# Mutating a nanobody against a Bacteroidales acylphosphatase

The target was an acylphosphatase from unclassified Bacteroidales: MKENLEIIVSGRVQGVGYRYFAQLKASDHQISGFVRNLPSGEVMVVAEGEQPDLETFLDHLKNGPTRAVVSKVTVSRSPFTGNWTGFSVKY

The starting nanobody, numbered sequentially rather than by an antibody scheme: EVQLVESGGGTVQPGGSLRLSCEVSGTIFSIYFAGWDRQAPGKQRELVATILRSGSPRYADSVKGRFAISRDKDKNTVYLEMNNLKPEDTAVYYCDVVLVPAGQQGAPESWGQGTQVTVSS

Modelled complex:
Amino acid sequence: MKENLEIIVSGRVQGVGYRYFAQLKASDHQISGFVRNLPSGEVMVVAEGEQPDLETFLDHLKNGPTRAVVSKVTVSRSPFTGNWTGFSVKY
Amino acid sequence: EVQLVESGGGTVQPGGSLRLSCEVSGTIFSIYFAGWDRQAPGKQRELVATILRSGSPRYADSVKGRFAISRDKDKNTVYLEMNNLKPEDTAVYYCDVVLVPAGQQGAPESWGQGTQVTVSS
């Protein structure tokens, strides 16, 4: 069953390679969507894929790359839309 | 094709207020989420405000409490209300949107010409 996640990642997560880390992990787990910085210093990830792949991807996002310090992850779930065919970094 | 037009800029004194608008027009699209960036002369472009799909806003620390972002989904329009303006808010302001259907890639980051905001006596 496919799902859509809107994920907000808080902490020391900008300027630490987080967006490219997310793109790499999305590719590894067949996740479509995008990642971008928010003005608040948070990172937003929109992710679509199979539920097991999404849970694995989410676990990676909770850890982040080596230089990141992830303090909070908020997840909003909704039905799969099919709006994205790959996973991009947005600026 | 999609067009994006920012408006509402101008020159105001410190402490003044302005309301920016961003109208997105064209065929076969909707706004997934939107925000505002700004670029001052000689500075890098910076994120100012974003409104998430849920309607929850996010702000840069420098504008929190003074700026308010909102959107009208029915009109494909995004607003930025700017209060208690300071000289450091002087910049060209750009609407920043993610549209669906997005094609292979997201929408271009800077589609409009921007709108100039100048805060000076």
């Amino acid at each position: 069953m496919k799902e859509n996640l809107e994920i907000i990642v808080s902490g020391r997560v900008q300027g630490v390679g987080y967006r490219y880390f997310a793109q790499l992990k999305a590719s590894d787990h067949q996740i479509s969507g995008f990642v971008r910085n928010l003005p608040s210093g948070e990172v937003m990830v929109v992710a679509e894929g199979e539920q097991p792949d999404l849970e694995t991807f989410l676990d990676h996002l909770k850890n982040g790359p080596t230089r990141a310090v992830v303090s909070k992850v908020t997840v909003s779930r909704s039905p799969f839309t099919g709006n994205w065919t790959g996973f991009s970094v947005k600026y | 094709e999609v067009q994006l037009v920012e408006s509402g800029g101008g020159t105001v004194q410190p402490g003044g207020s302005l309301r920016l608008s961003c109208e997105v027009s064209g065929t076969i699209f909707s706004i997934y989420f939107a925000g505002w960036d700004r670029q001052a002369p000689g500075k890098q472009r910076e994120l100012v405000a974003t409104i998430l799909r849920s309607g929850s806003p996010r702000y840069a620390d420098s504008v929190k409490g003074r700026f308010a972002i909102s959107r009208d989904k029915d009109k494909n329009t995004v607003y930025l209300e700017m209060n208690n303006l300071k000289p450091e808010d002087t910049a060209v302001y750009y609407c920043d949107v993610v549209l669906v259907p997005a094609g292979q890639q997201g929408a271009p980051e800077s589609w409009g010409q921007g709108t100039q905001v100048t805060v000076s006596s």

All structures here were computed, and every verdict on binding is a prediction from the modeled interface, not a measurement.

## CDR2 and the hydrophobic contacts of CDR1 and CDR3

The first candidate changed serine 54 to arginine in CDR2 and valine 98 to isoleucine in CDR3, and by the model it was more likely to bind than the starting design. Ser54 had made no lasting contact, whereas arginine formed a salt bridge with the target's Glu6 and lay against its Ser76. The longer isoleucine kept valine's contact with target Phe34 and also reached Trp84 and Lys90. Either mutation could have supplied the gain, and both entered the running best.

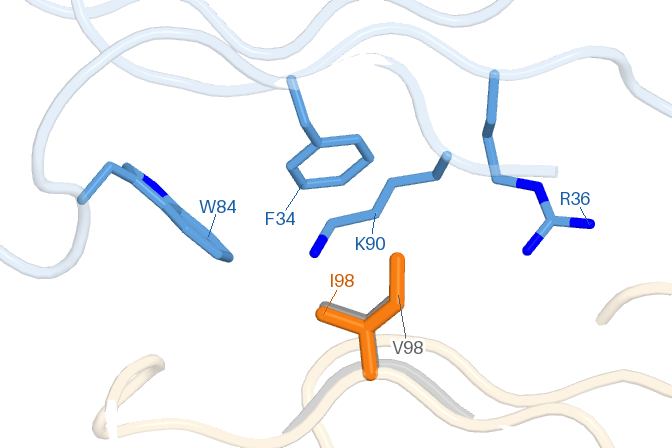
Valine 98 to isoleucine, with the old side chain in gray, the new one in orange and target residues Phe34, Arg36, Trp84 and Lys90 in blue. The close-ups each come from a single predicted structure, whose polar contacts are dashed; some don't hold up in repeat predictions, and the text doesn't count them.

Next came phenylalanine 33 to aspartate in CDR1 and aspartate 96 to tryptophan in CDR3, a pair expected to hurt badly. Phe33 had rested on the target's Arg36 and Met44, which aspartate only grazed. Trp96 lay against that same arginine but could not replace Asp96's salt bridge to it. Losing both nonpolar packing and a charge pair probably explained the drop, though their shares were unclear. Neither mutation was kept.

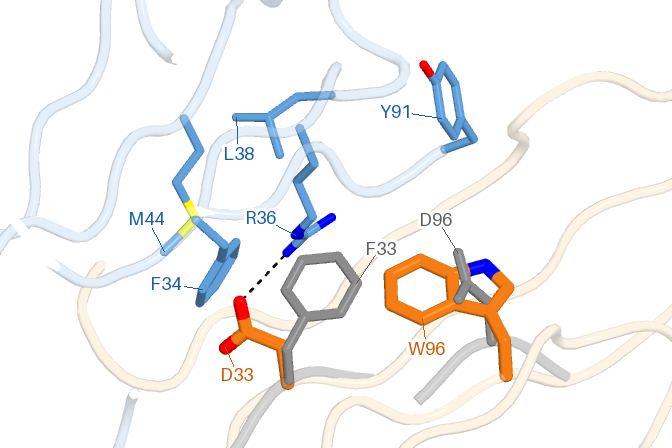
Phenylalanine 33 to aspartate and aspartate 96 to tryptophan, near target Phe34, Arg36 and Met44.

Changing glycine 55 to phenylalanine in CDR2 made the nanobody more likely to bind, by the model. Glycine had no steady hold on the target, but the ring spread across the target's Glu6, Ile8, Thr74 and Ser76, and the binder's Arg54 also settled against Glu6. Covering this strand surface with a broad nonpolar group was the likely benefit. Phe55 joined the running best.

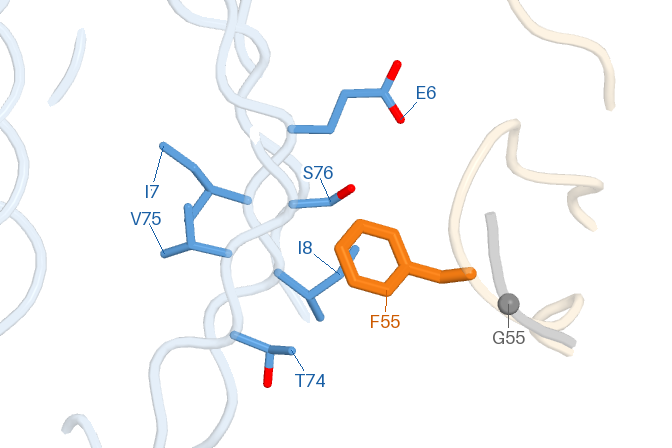
Glycine 55 to phenylalanine, with target Glu6, Ile8, Thr74 and Ser76.

Arginine 53 to glutamine, also in CDR2, left predicted binding about where it was. The arginine had packed against target Glu6 and formed a salt bridge with it, while glutamine hardly reached it. The binder's Arg54 still paired with that glutamate and added a backbone hydrogen bond to it, which may have made Arg53 dispensable. The running best was unchanged.

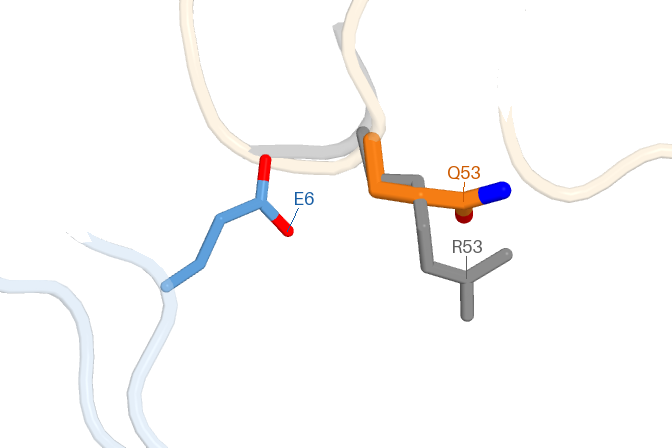
Arginine 53 to glutamine, beside target Glu6.

## Around the target's Leu38 and Pro39

With tyrosine 59 changed to tryptophan in CDR2, the candidate was less likely to bind, by the model. Both rings only brushed the target's Pro39 and Ser40, so the contacts did not explain the loss. Tyr59 stayed.

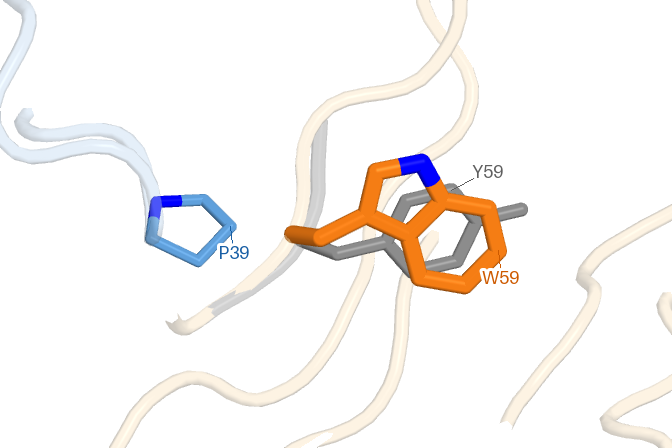
Tyrosine 59 to tryptophan, near target Pro39.

Leucine 52 to isoleucine, another CDR2 mutation, was expected to hurt. Both isomers sat on the target's Leu38 and Met44, but the surrounding contacts shifted. Despite some new packing elsewhere, the binder's Tyr32 lost its hydrogen bond to target Glu6, Leu47 left target Asn37, and Thr50 left target Leu38. Isoleucine branches closer to the backbone, which may have disturbed how its neighbors sat. Leucine was retained.

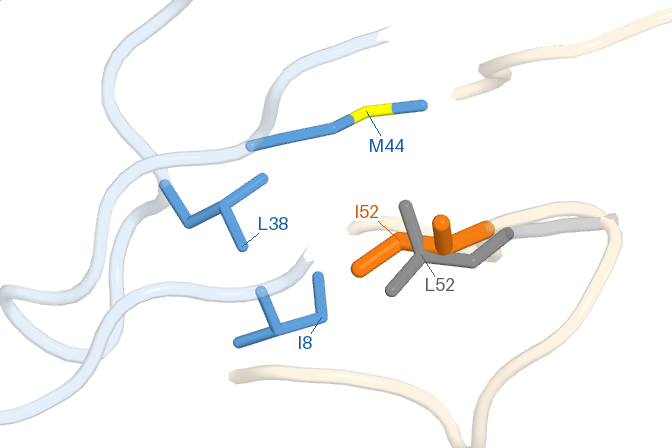
Leucine 52 to isoleucine, among target Ile8, Leu38 and Met44.

The next candidate combined arginine 58 to alanine in CDR2 with glutamine 105 to tyrosine in CDR3, and the model rated it far less likely to bind. Arg58 had lain along the target's Pro39 and Ser40 and formed a salt bridge with its Glu42; alanine kept only the proline contact. Gln105 had just skimmed target Lys90, and tyrosine found no stable partner. New contacts from the binder's Ala102 to target Asn83 and Trp84 did not compensate. Losing the arginine seemed the likelier cause, but it was not tested alone, and both mutations were dropped.

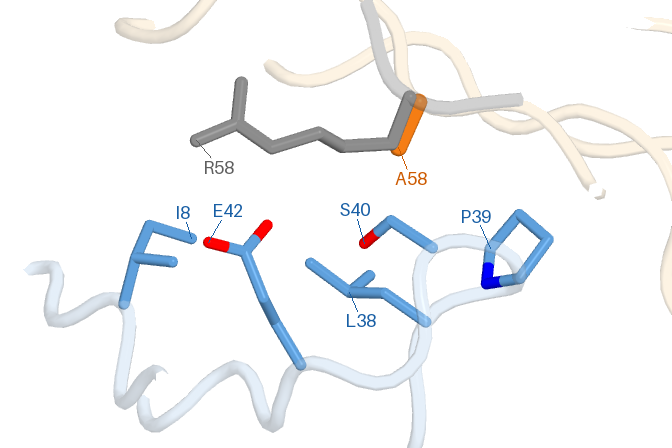
Arginine 58 to alanine, with target Pro39, Ser40 and Glu42.

## Side-chain size on the target's strands

Phenylalanine 33 to leucine was expected to help. Where the ring had packed against the target's Arg36 and Met44, leucine packed against its Phe34 and Met44. A smaller, still hydrophobic side chain apparently suited this spot better, even though the binder's Arg53 gave up its packing on target Glu6. Leu33 was carried into the running best.

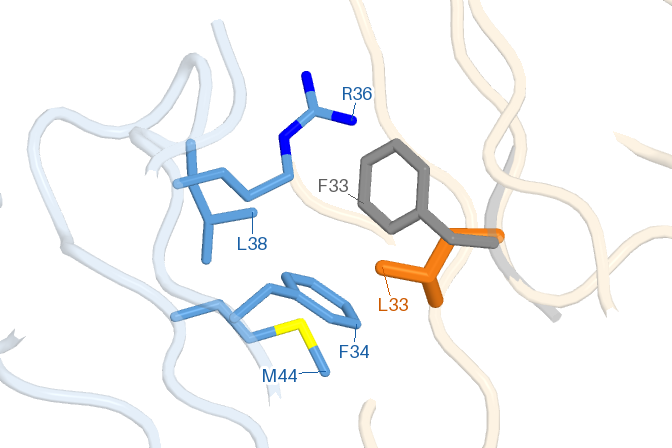
Phenylalanine 33 to leucine, with target Phe34, Arg36 and Met44.

Replacing phenylalanine 55 with asparagine gave a candidate less likely to bind, by the model. The ring's spread over target Glu6, Ile8, Thr74 and Ser76 shrank to glancing contact with the last three. Like the original glycine, a small polar residue seemed unable to cover this patch, so Phe55 remained.

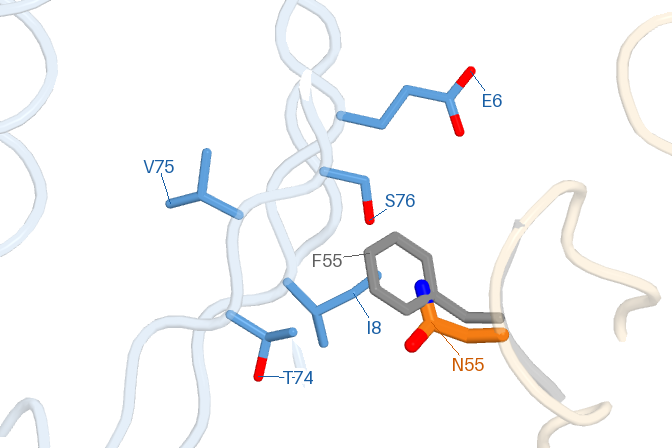
Phenylalanine 55 to asparagine, over target Glu6, Ile8, Thr74 and Ser76.

Leucine 33 to glycine was also expected to hurt. With no side chain, the position lost its hold on the target's Phe34 and Met44, and the binder's Arg53 lost its salt bridge to target Glu6. Leucine's earlier advantage therefore seemed to come from a good hydrophobic fit and not from smallness alone. The running best kept Leu33.

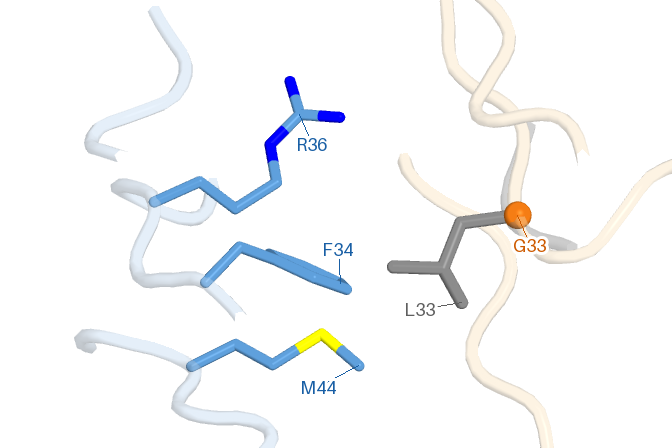
Leucine 33 to glycine, near target Phe34, Arg36 and Met44.

## Beside the target's Trp84

Changing tyrosine 32 to tryptophan in CDR1 was expected neither to help nor to hurt. Tyrosine had hydrogen-bonded to the target's Glu6 and packed on its Phe34, Val46 and Trp84. Tryptophan gave up that bond and the Phe34 contact, kept Val46 and Trp84, and leaned on Asn4, Glu6 and Thr81. The binder's Gln105 also gained hydrogen bonds to target Thr85 and the Gly82 backbone. Gains and losses may have canceled, and Tyr32 stayed.

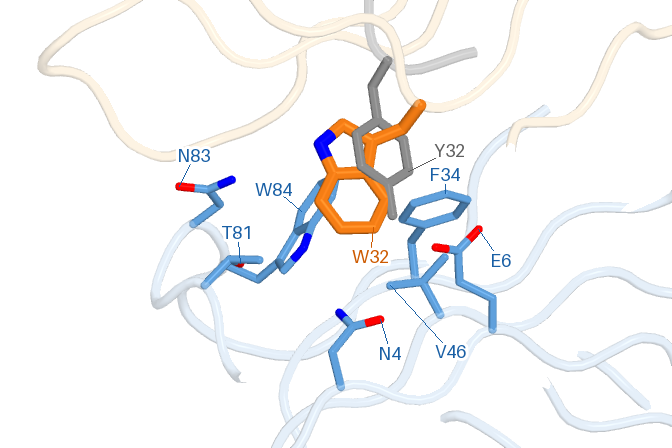
Tyrosine 32 to tryptophan, surrounded by target Asn4, Glu6, Phe34, Val46, Thr81 and Trp84.

Valine 100 to threonine in CDR3 left the nanobody about as likely to bind, by the model. Valine had packed on the target's Asn83 and Trp84, while the similarly shaped threonine hydrogen-bonded to Asn83 instead. The exchange looked like an even trade and was not adopted.

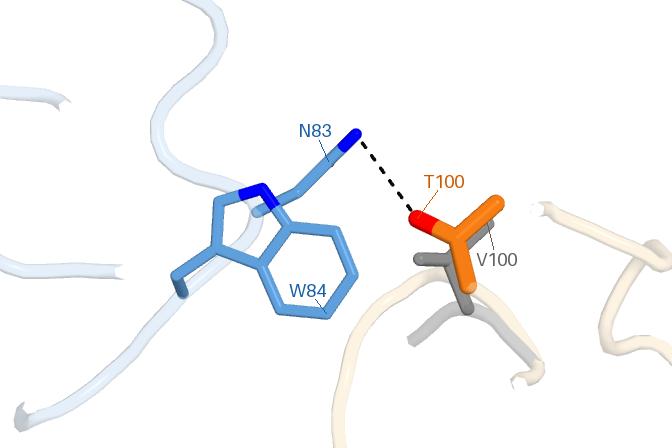
Valine 100 to threonine, next to target Asn83 and Trp84.

## Polar groups near the target's Glu6 and Pro39

A charge reversal, arginine 54 to aspartate, was expected to hurt. In the running best, arginine formed a salt bridge with the target's Glu6, packed on Glu6 and Ser76, and hydrogen-bonded to Ser76 and Ser78. Aspartate held none of these, and the binder's Leu33, Leu52 and Phe55 each lost some packing too. A short acidic side chain probably could not reach the serines and was repelled by the glutamate. Arg54 was kept.

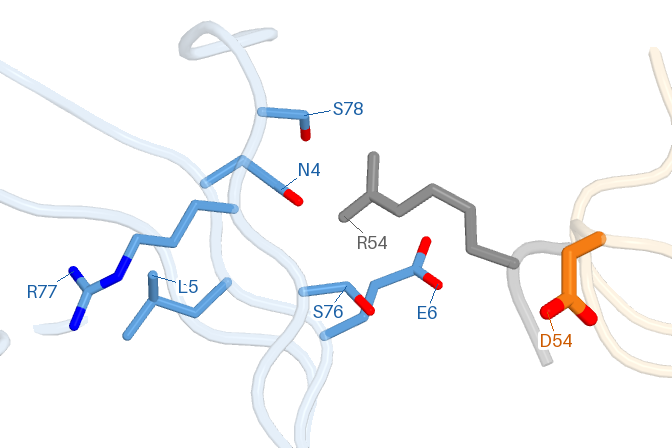
Arginine 54 to aspartate, with target Glu6, Ser76 and Ser78.

Tyrosine 59 to phenylalanine made no real difference to predicted binding. Either ring made only passing contact with the target's Pro39 and Ser40. The hydroxyl thus seemed unimportant, and the earlier trouble with tryptophan may have reflected its bulk. The running best stood.

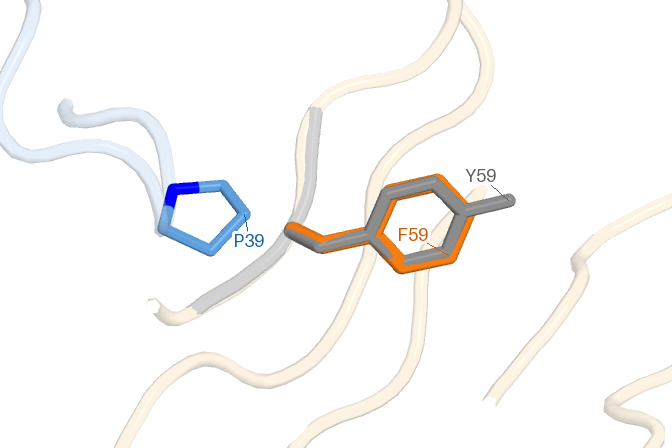
Tyrosine 59 to phenylalanine, near target Pro39.

A candidate pairing tyrosine 32 to phenylalanine with tyrosine 59 to phenylalanine was about as likely to bind as the running best, by the model. Phe32 lost the hydrogen bond to target Glu6 but preserved the packing on target Phe34, Val46 and Trp84, while Phe59 again stayed at the fringe. Since the mutation at 59 had been neutral alone, the ring at 32 appeared to matter more than its hydroxyl. Neither change was carried forward.

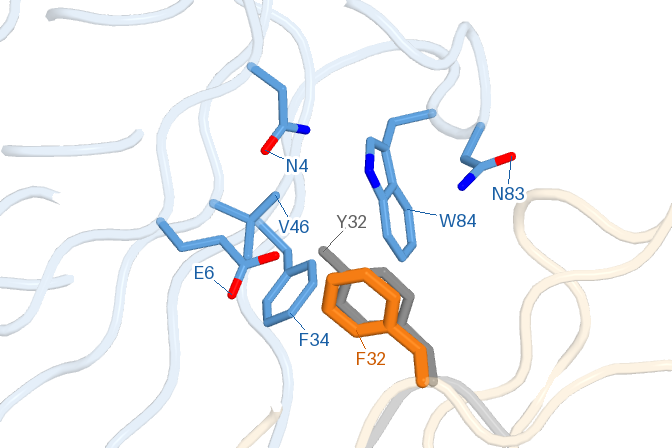
Tyrosine 32 to phenylalanine, with target Glu6, Phe34, Val46 and Trp84.

Tyrosine 32 to glycine, together with arginine 54 to tyrosine, was expected to hurt. Glycine gave up all of Tyr32's steady contacts. Tyr54 packed on the target's Glu6, Ser76 and Ser78 and made a backbone hydrogen bond to Glu6, but it lacked arginine's salt bridge and bonds to the serines. The binder's Arg53 lost its salt bridge to that glutamate as well. Either the missing ring or the missing charge could have been responsible, and both mutations were set aside.

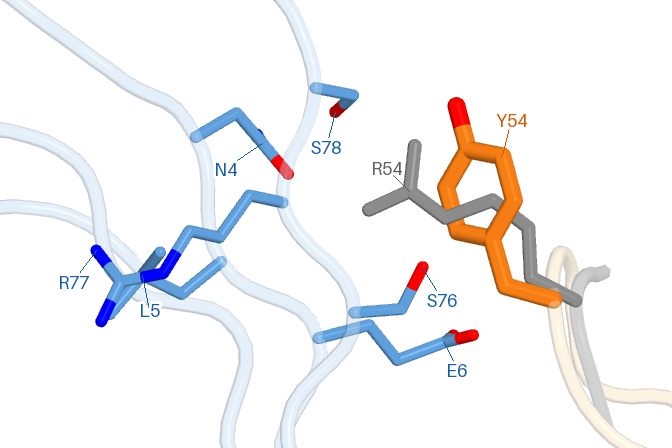
Arginine 54 to tyrosine, with target Glu6, Ser76 and Ser78.

## What the target wants from a binder

The best design overall carried phenylalanine 33 to leucine, serine 54 to arginine, glycine 55 to phenylalanine and valine 98 to isoleucine. By the model it was far more likely to bind than the starting nanobody, and its interface was predicted with confidence.

Its sequence was: EVQLVESGGGTVQPGGSLRLSCEVSGTIFSIYLAGWDRQAPGKQRELVATILRRFSPRYADSVKGRFAISRDKDKNTVYLEMNNLKPEDTAVYYCDVILVPAGQQGAPESWGQGTQVTVSS

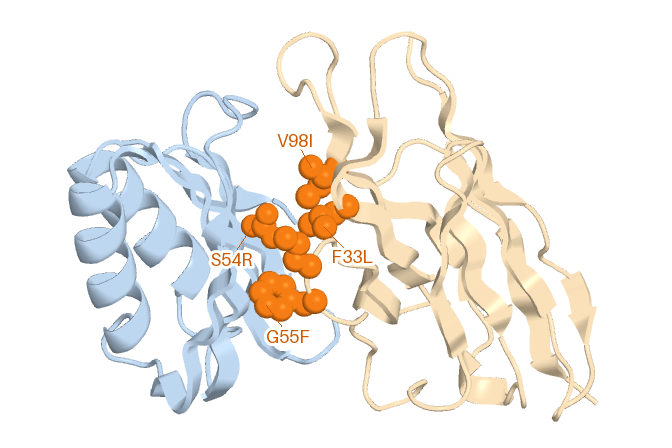
The final complex, with the target in pale blue, the nanobody in pale orange and the side chains that differ from the start as orange spheres.

The predictions favored hydrophobic cover for the target's strands. That meant phenylalanine at binder position 55 over target Ile8, Thr74 and Ser76, leucine at 33 on target Phe34 and Met44, and leucine at 52 on target Leu38 and Met44. Any of the aromatic rings tried at 32 served beside target Val46 and Trp84. Isoleucine at 98 also reached that tryptophan, though it was never tested alone.

They also favored opposite charges for the target's charged residues, most clearly arginine at binder position 54 facing target Glu6. Binder Arg58 with target Glu42 and binder Asp96 with target Arg36 looked worth preserving, although each was removed only alongside another mutation. Binder positions 53 and 100 tolerated glutamine and threonine, respectively.

The changes to avoid, by the model, were an acid at binder position 54, glycine at 33, glycine or asparagine at 55, isoleucine at 52 and tryptophan at 59.